Recognition of a DUF3813 domain by an antibody Fv

The target, a DUF3813 domain-containing protein from Bacillaceae: MANPLFQQARETVAIAEKAQAGQVDLCPIEAMNVAKNALSSAFANSTTAEKEQLHDLQDRLDQLQ

The starting heavy and light variable domains: VH: QVQLQQPGTELVNPGASLKMSCKTSGYSFTFGTMHWVKQTPGQGLEWIGAIYPLLGITSYSQKFKGKATLTTDTSSSTAYMQLSSLTSEDSAVYYCARTDEDGEDYWGQGTSVTVSS VL: QIVLTQSPSSLAVSVGEKVTLSCKSSQSLFNKIRNKNSLAWYQQKSGRSPKLLLHWASTRASGVPDRFTGSGSGTDFTLTISSVKAEDLAVYYCQQKNKVPFTFGGGTKLEIK

Co-folded model of the target and the binder:
């Protein structure tokens, strides 16, 4: 079951990492909040296998705090 | 199969603007990053900027701010670059290149732009 | 901006020889979050678009032969071609993706004797 919300979570976490590094024109706090929202949505609509990968994405996001 | 299609050649007058296309297929357009790269006849490669279609945000090399404008049309899965106020220094090959979330790149064949003097 | 210096600017080798190409960065390319170096290597044959060979310094792109390997970290990186083939005639570029603008090196032209 392909999950576009999982893909959104992957992309927004990557964008948050880039914002923290000054690589995109987006405030790091805004980028963080976008990623948090995307992860929450993805967790709600994910398979068991996807949940493991979502935990890895959550860990990456937490490292930016 | 990921494909990025660009027009092959453009001959334009100095002072004009040119909007070139990069039509994509074989992947979900909203994900990944679209980069644009300039190559001069001496084979130097210069990164122009990138657009992130998911959030609609851009990043530009300072050198190309005011010269290049990056946009997308999600409904047609097409990225665009507009070059303004063309001079002979803008004569080059311009590539679009997509980088996916795993770091793989896919490049168009390039658009050769000649600004007539 | 980060400057990438490639050496040599050109070289000619025989089929079957080992080739080592250098890319030196003015700043570290190490990404602490990803624990990897943000350096890519490209091959460009005449009249063609660049083709990704390696990303994250040493990760081979899909479909790239295993004779192409990348190594190095921080500021010093190498691309090694273990046994050159005639089809490897190209210009090789490095690119850093650590800090905007994502700059390229000047290239190394590889010729086959």
């Amino acid at each position: 079951m392909a999950n576009p919300l999982f893909q959104q979570a992957r992309e927004t976490v990557a964008i948050a990492e880039k914002a923290q590094a000054g690589q995109v024109d987006l405030c790091p706090i805004e980028a963080m909040n976008v990623a948090k929202n995307a992860l929450s949505s993805a967790f709600a609509n994910s398979t068991t296998a996807e949940k493991e990968q979502l935990h890895d994405l959550q860990d990456r996001l937490d490292q930016l705090q | 199969q990921v494909q990025l299609q660009q027009p092959g050649t453009e001959l334009v007058n100095p002072g004009a603007s040119l909007k070139m296309s990069c039509k994509t297929s074989g992947y979900s357009f909203t994900f990944g990053t679209m980069h644009w790269v300039k190559q001069t006849p001496g084979q130097g490669l210069e990164w122009i900027g990138a657009i992130y279609p998911l959030l609609g945000i851009t990043s530009y090399s300072q050198k190309f701010k005011g010269k290049a404008t990056l946009t997308t049309d999600t409904s047609s899965s097409t990225a665009y670059m507009q070059l303004s106020s063309l001079t002979s220094e803008d004569s080059a090959v311009y590539y679009c290149a997509r980088t996916d979330e795993d770091g793989e790149d896919y490049w168009g064949q390039g658009t050769s732009v000649t600004v007539s003097s | 901006q980060i400057v990438l210096t490639q050496s040599p600017s050109s070289l000619a080798v025989s089929v079957g020889e080992k080739v080592t190409l250098s890319c030196k960065s003015s700043q570290s390319l190490f990404n602490k979050i990803r624990n990897k170096n943000s350096l890519a290597w490209y091959q460009q044959k005449s009249g063609r678009s660049p083709k990704l060979l390696l990303h994250w310094a040493s990760t081979r792109a899909s479909g790239v032969p295993d004779r192409f390997t990348g190594s190095g970290s921080g500021t010093d990186f190498t691309l090694t071609i273990s046994s050159v083939k005639a089809e490897d005639l190209a210009v090789y570029y490095c690119q850093q993706k650590n800090k905007v603008p994502f700059t390229f090196g000047g290239g190394t032209k590889l010729e086959i004797k």

The site is a helix running past target Gln7, Arg10, Glu11, Ile15 and Glu17, together with the following loop from Gly22 to Leu26. At the start, the heavy chain covers the early part of the helix and reaches the loop, while the light chain meets Glu17, Gln23 and Leu64. Antibody residues are numbered sequentially along each chain and called heavy or light; all others belong to the target.

Every structure and outcome here is computed, and none is measured. Each step modifies the best design so far, called the reference.

The first substitution is heavy L54V, where the leucine rests against Gln8 and Glu11. As long as it is included, the binder is predicted to underperform the reference by a wide margin. No reliable pose emerges. Valine is shorter and branches nearer the backbone, so it may fail to reach the helix.

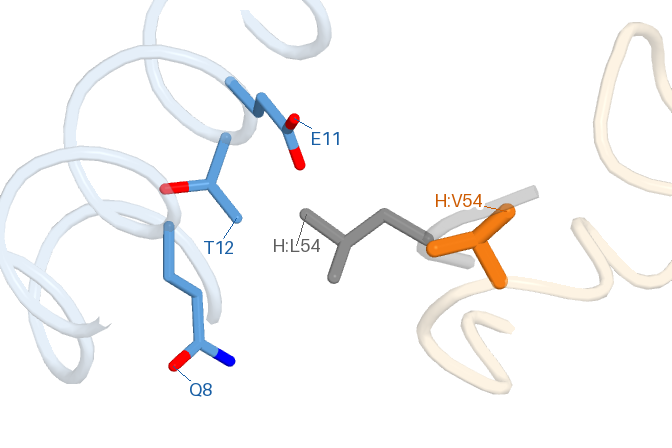
Heavy L54V beside Gln8, Glu11 and Thr12, with the old side chain gray, the new one orange and target residues blue. In every panel, a dashed line is a polar contact in that particular model; the text follows the consensus of the predictions, so the two can differ.

Light I33T replaces an isoleucine lying against Glu17 and Leu64. With it, the binder likely ranks below the reference. Threonine keeps Glu17 but loses Leu64, suggesting that a smaller, more polar side chain cannot maintain that hydrophobic contact.

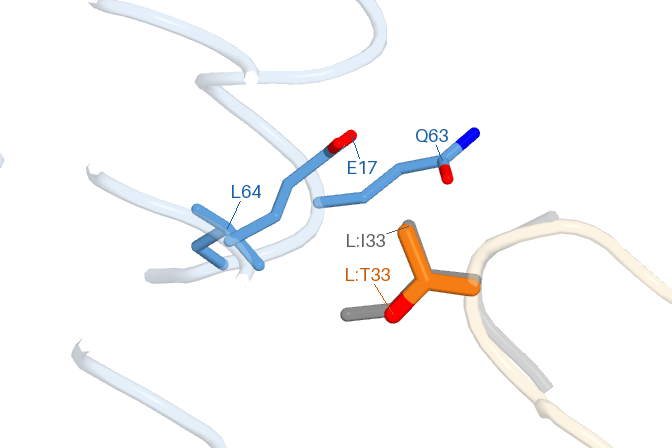
Light I33T with Glu17, Gln63 and Leu64.

Heavy F31S and G32N come together. The phenylalanine covers Gln7, Gln8 and Glu11, and the glycine grazes Glu11. Benchmarked against the reference, the variant ranks about equally for predicted binding. Neither new residue holds a steady contact and the pose changes, so the tie says little about the ring's value in the original arrangement. The pair is not kept.

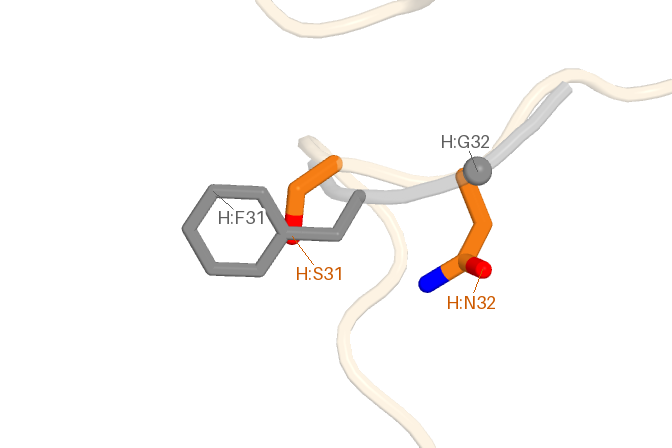
Heavy F31S and G32N, with the old binder laid onto the new pose and no target residue near enough to draw.

Light F102R exchanges a ring that lies against Gln23. The predicted outcome for engagement of the target is a large loss, and no dependable pose is found. A flexible, charged side chain is probably a poor replacement for a flat surface beside the glutamine.

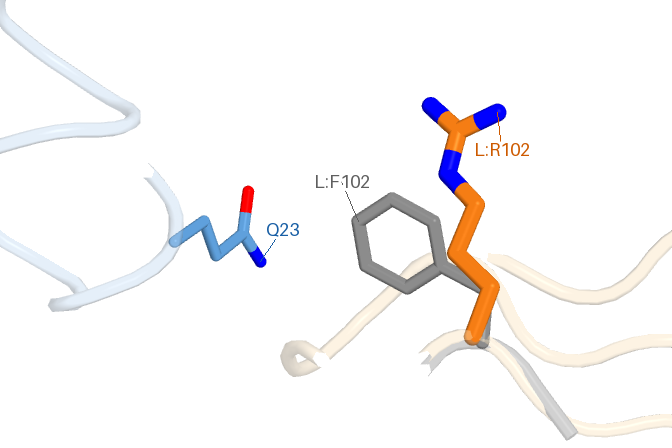
Light F102R beside Gln23, with the variant laid onto the earlier pose.

Light N31D alters an asparagine with no lasting target contact. It is likely, relative to the reference, to be highly beneficial for binding. The aspartate hydrogen-bonds to Gln23. Light Arg34 now also bonds to Gln23 and lies against Glu17, and light Lys99 bonds to the backbone of Ala21. The carboxylate, a strong hydrogen-bond acceptor, may both hold the glutamine amide and help position the nearby arginine. This variant becomes the reference.

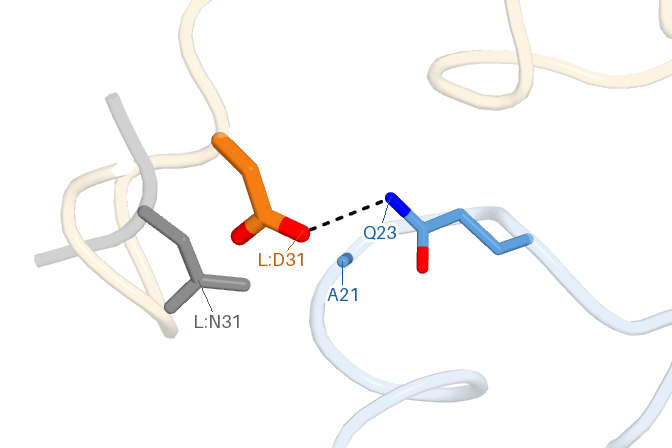
Light N31D with Ala21 and Gln23.

The next step combines light D31S and I33V. The aspartate bonds to Gln23, and the isoleucine now touches Glu17, Gln20, Ala21 and Leu64. As long as both substitutions are included, the binder is expected to fall far short of the reference. Its pose is uncertain. Losing the carboxylate or shortening the hydrophobic side chain could each be responsible.

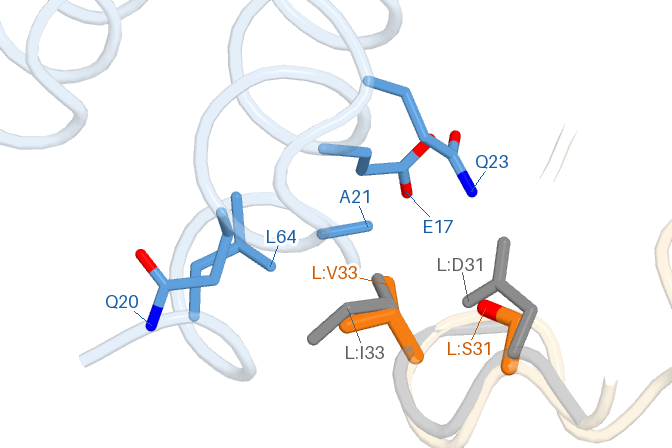
Light D31S and I33V laid onto the earlier pose, with Glu17, Gln20, Ala21, Gln23 and Leu64.

Heavy P53T changes a proline that makes no steady contact with the target. With it, the binder likely ranks below the reference. Threonine makes none either, but neighboring heavy Tyr52 loses Ile15. The proline may act indirectly, by holding its loop in shape.

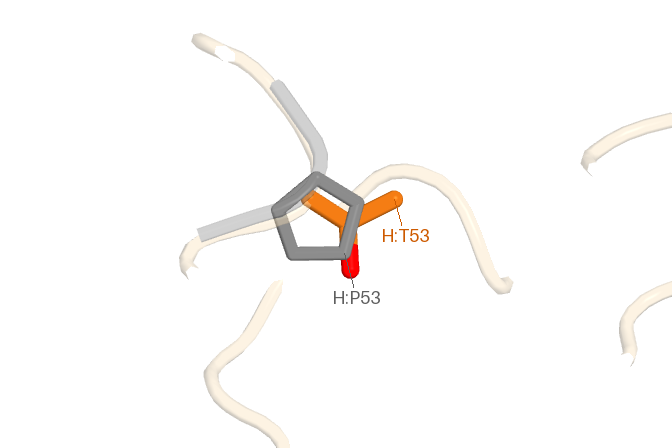
Heavy P53T, with no target residue near enough to draw.

Light R34T replaces an arginine that lies along Glu17 and Lys18, forms a salt bridge with Glu17 and hydrogen-bonds to Gln23. Benchmarked against the reference, the variant ranks far lower for predicted binding. Threonine only brushes Glu17. Also gone are the bonds from light Asp31 to Gln23 and heavy Ser59 to the Asp25 backbone, and the contact of heavy Leu55 with Val34. Arginine's length and charge appear to tie the target's helix and loop into one network.

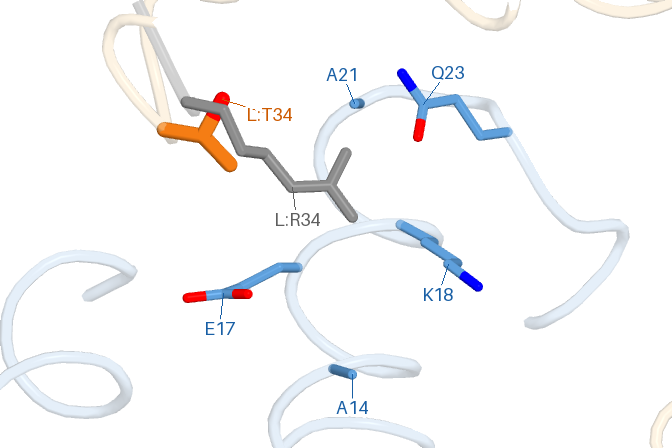
Light R34T with Ala14, Glu17, Lys18, Ala21 and Gln23.

Heavy G32W is paired with light N98S. Both old residues hydrogen-bond through their backbones, the glycine to Glu11 and the asparagine to Gln23. The computed outcome for engagement of the target is a large loss, with no trustworthy pose. Tryptophan may crowd the helix, though the serine's share cannot be separated out.

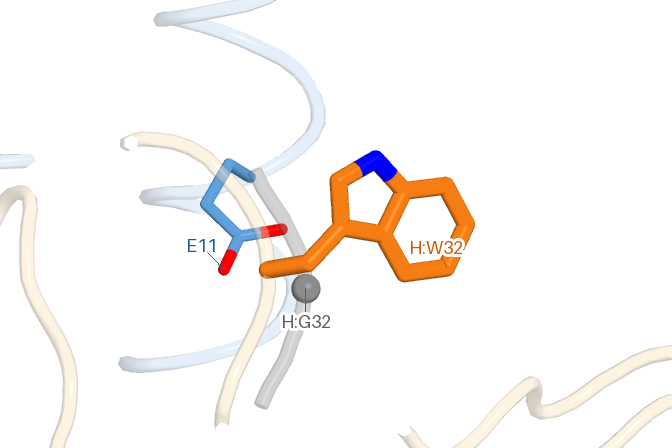
Heavy G32W beside Glu11, with the variant laid onto the earlier pose.

Light V100Y changes a valine nestled against Gln23. It is likely, relative to the reference, to be highly detrimental to binding. The complex has no well-defined pose, perhaps because an aromatic ring is too large for the space beside the target loop.

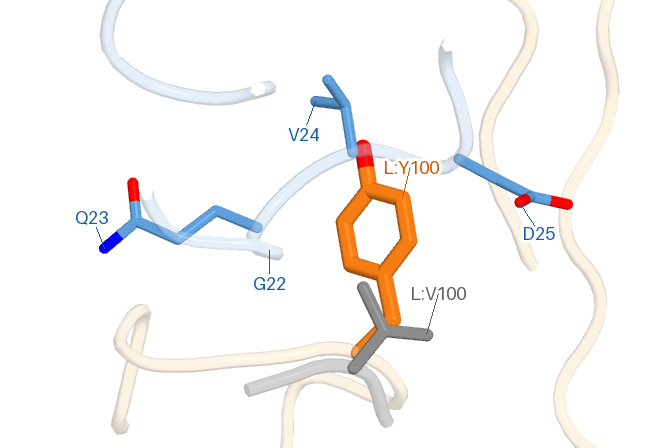
Light V100Y with Gly22, Gln23, Val24 and Asp25.

Heavy S59P accompanies light N98S. The heavy serine bonds to the backbone of Asp25, and the asparagine's backbone bonds to Gln23. As long as this pair is included, the binder is predicted to trail the reference badly. No reliable pose is obtained. Proline removes the hydroxyl and constrains the backbone, but N98S, common to this step and the earlier pairing, could also be the cause.

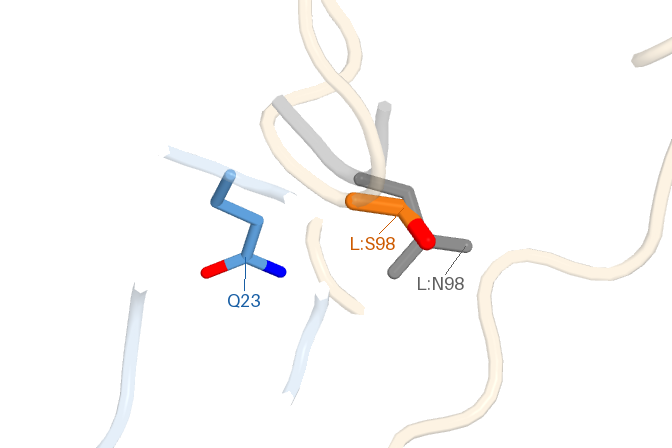
Light N98S beside Gln23, with the variant laid onto the earlier pose.

Heavy G32L and light K97I replace the glycine bonded to Glu11 and a lysine at the edge of Gln23. With both, the binder likely ranks below the reference. The isoleucine stays peripheral, while the leucine leans on Glu11 and heavy Thr33 takes over hydrogen bonding to it. Heavy Phe31 loses Glu11, and heavy Tyr52 trades Lys18 and Val24 for Leu26. Added bulk may shift the heavy chain, although neither substitution is tested alone.

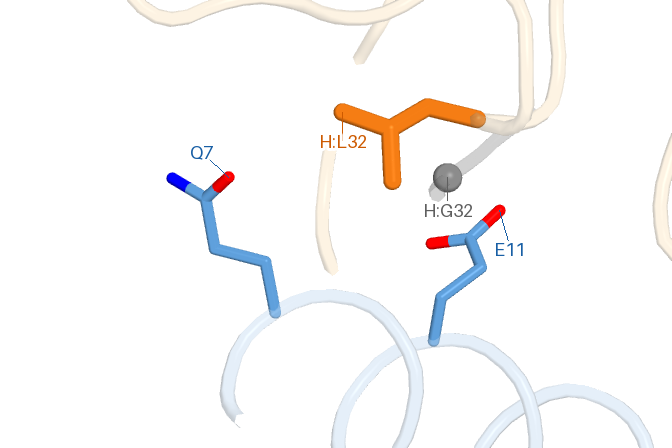
Heavy G32L with Gln7 and Glu11, the old binder laid onto the new pose.

Heavy Y52V comes with light V100I. The tyrosine spans Ile15, Lys18 and Val24, and the light valine touches Gln23. Benchmarked against the reference, the variant ranks higher for predicted binding. Heavy Val52 retains only Ile15, and heavy Leu55 loses Val34. Light Ile100 keeps Gln23 and adds a backbone-to-backbone hydrogen bond with Gly22. Modest growth here, or less bulk at heavy 52, may seat the target loop better; the credit cannot be divided. Both substitutions pass into the new reference.

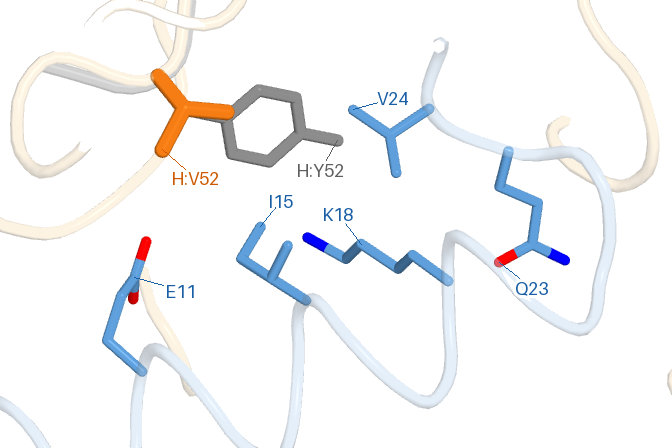
Heavy Y52V with Glu11, Ile15, Lys18, Gln23 and Val24.

Light N98Y revisits the asparagine whose backbone bonds to Gln23. The predicted outcome for engagement of the target is essentially no change. Tyrosine preserves the bond, light Lys97 adds its own backbone bond to Gln23, and heavy Leu55 regains Val34. A main-chain contact can plausibly survive a change of side chain, though this does not show that serine is harmless. The reference stands.

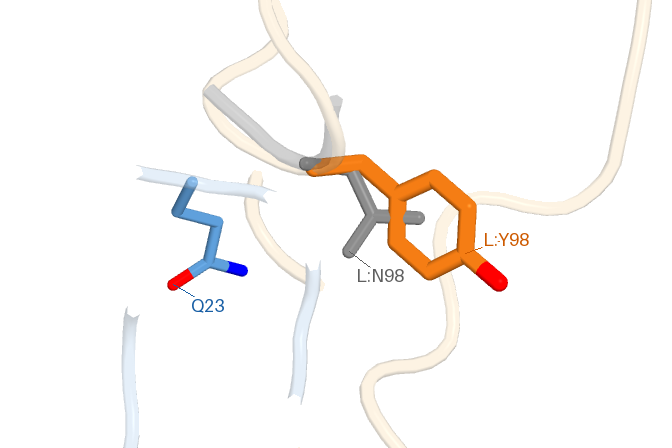
Light N98Y beside Gln23.

Heavy G32D, made alone, replaces the glycine whose backbone bonds to Glu11. It is likely, relative to the reference, to be strongly detrimental to binding. Aspartate holds no steady contact, and heavy Glu101 stops packing against Arg10, although light Ile100 gains Asp25. Repulsion from Glu11 is a plausible cause, and since every replacement at heavy 32 lacks a confirmed backbone bond, space may be tight too.

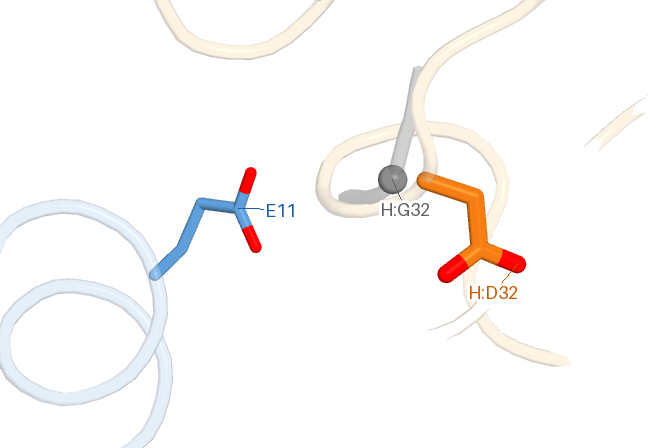
Heavy G32D beside Glu11.

Heavy F31D and D102L replace the ring over Gln7, Gln8 and Glu11 and an aspartate now only skimming Arg10. As long as both are included, the binder is expected to underperform the reference greatly. Neither new residue engages the target steadily, and heavy Glu101 loses its salt bridge to Arg10. Moving negative charge toward Glu11 and away from Arg10 may be unfavorable at both places.

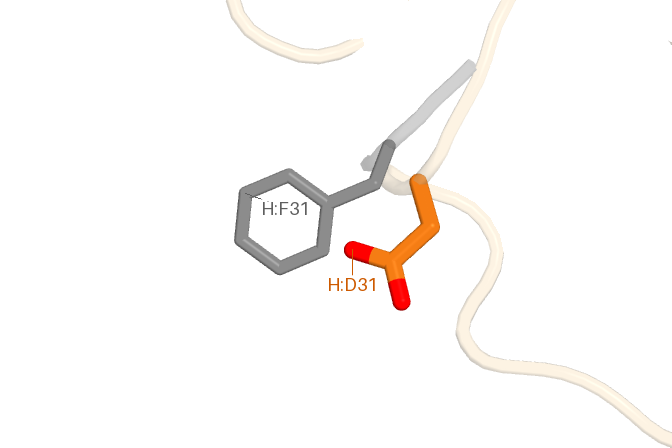
Heavy F31D, with the old binder laid onto the new pose and no target residue near enough to draw.

Heavy F31M and light K99R change the same ring and the lysine bonded to the Ala21 backbone. With them, the binder likely ranks below the reference. Methionine keeps Gln7 and Glu11 but not Gln8, and arginine merely grazes Ala21 and Gly22. Light Ile100 loses its bond to Gly22, while light Arg34 gains Lys18. Either substitution may preserve general chemistry while spoiling the exact fit.

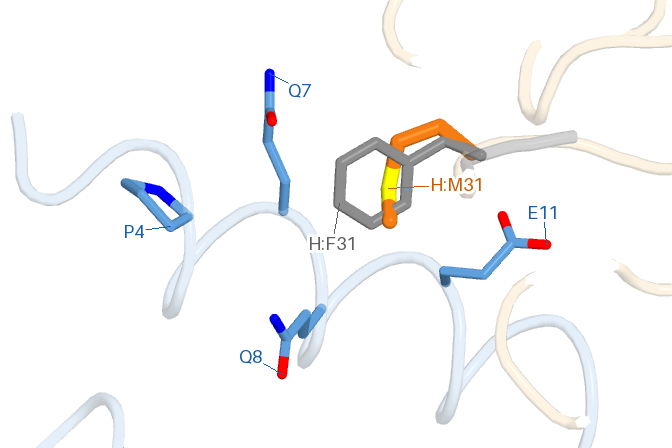
Heavy F31M with Pro4, Gln7, Gln8 and Glu11.

Heavy L55P is combined with light F102S. The leucine lightly touches Ile15, Leu26 and Val34, and the phenylalanine lies against Gln23. Benchmarked against the reference, the variant ranks far lower for predicted binding. Proline sits on Leu26, and serine has no steady contact. Heavy Phe31 slides from Gln7 and Glu11 to Thr12 and Val34, and heavy Arg98 pairs with Glu11 as heavy Gly32 lets go. A distorted heavy loop or the missing light ring could explain the shift.

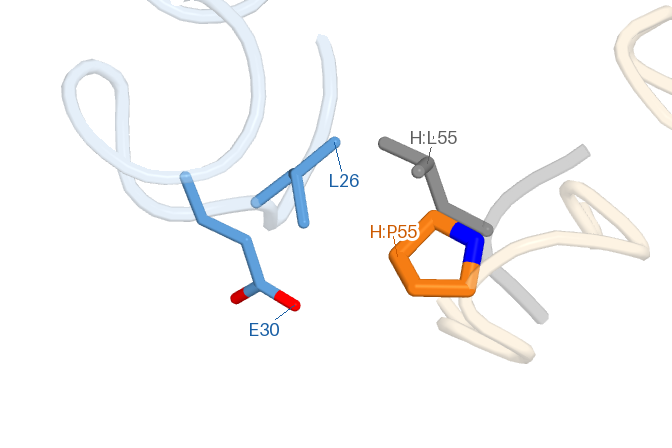
Heavy L55P with Leu26 and Glu30, the old binder laid onto the new pose.

The best design overall carries light N31D, heavy Y52V and light V100I. Its predicted binding ranks far above that of the start, and its interface is modelled with confidence.

Its sequences: VH: QVQLQQPGTELVNPGASLKMSCKTSGYSFTFGTMHWVKQTPGQGLEWIGAIVPLLGITSYSQKFKGKATLTTDTSSSTAYMQLSSLTSEDSAVYYCARTDEDGEDYWGQGTSVTVSS VL: QIVLTQSPSSLAVSVGEKVTLSCKSSQSLFDKIRNKNSLAWYQQKSGRSPKLLLHWASTRASGVPDRFTGSGSGTDFTLTISSVKAEDLAVYYCQQKNKIPFTFGGGTKLEIK

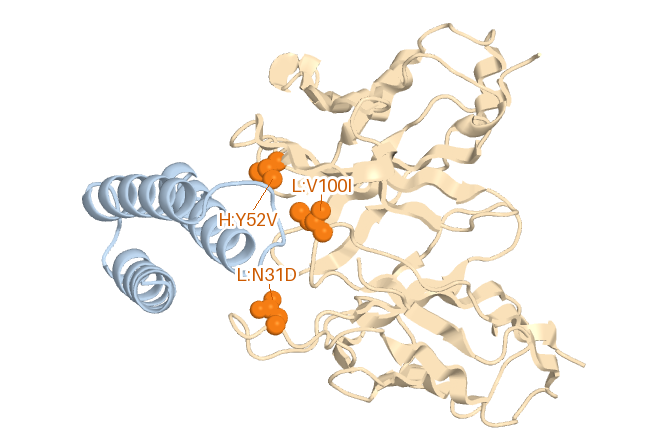
The final complex, with the target pale blue, the binder pale orange and side chains that differ from the start as orange spheres.

The predictions favor a binder that surrounds Gln23. This calls for an acidic acceptor at light 31, an arginine at light 34 that also pairs with Glu17, a phenylalanine at light 102 and a branched aliphatic residue at light 100. Nearby, light Ile33 supplies hydrophobic reach to Leu64, light Lys99 and heavy Ser59 bond to the target backbone, and light 98 accepts asparagine or tyrosine.

Along the helix, they favor leucine at heavy 54 and, less certainly, phenylalanine at heavy 31, with glycine at heavy 32 close to Glu11. Heavy Glu101 complements Arg10, valine at heavy 52 suffices against Ile15, and heavy Pro53 seems to support the loop. They disfavor acidic side chains facing Glu11, a tyrosine at light 100, and shorter residues at heavy 54, light 33 or light 34.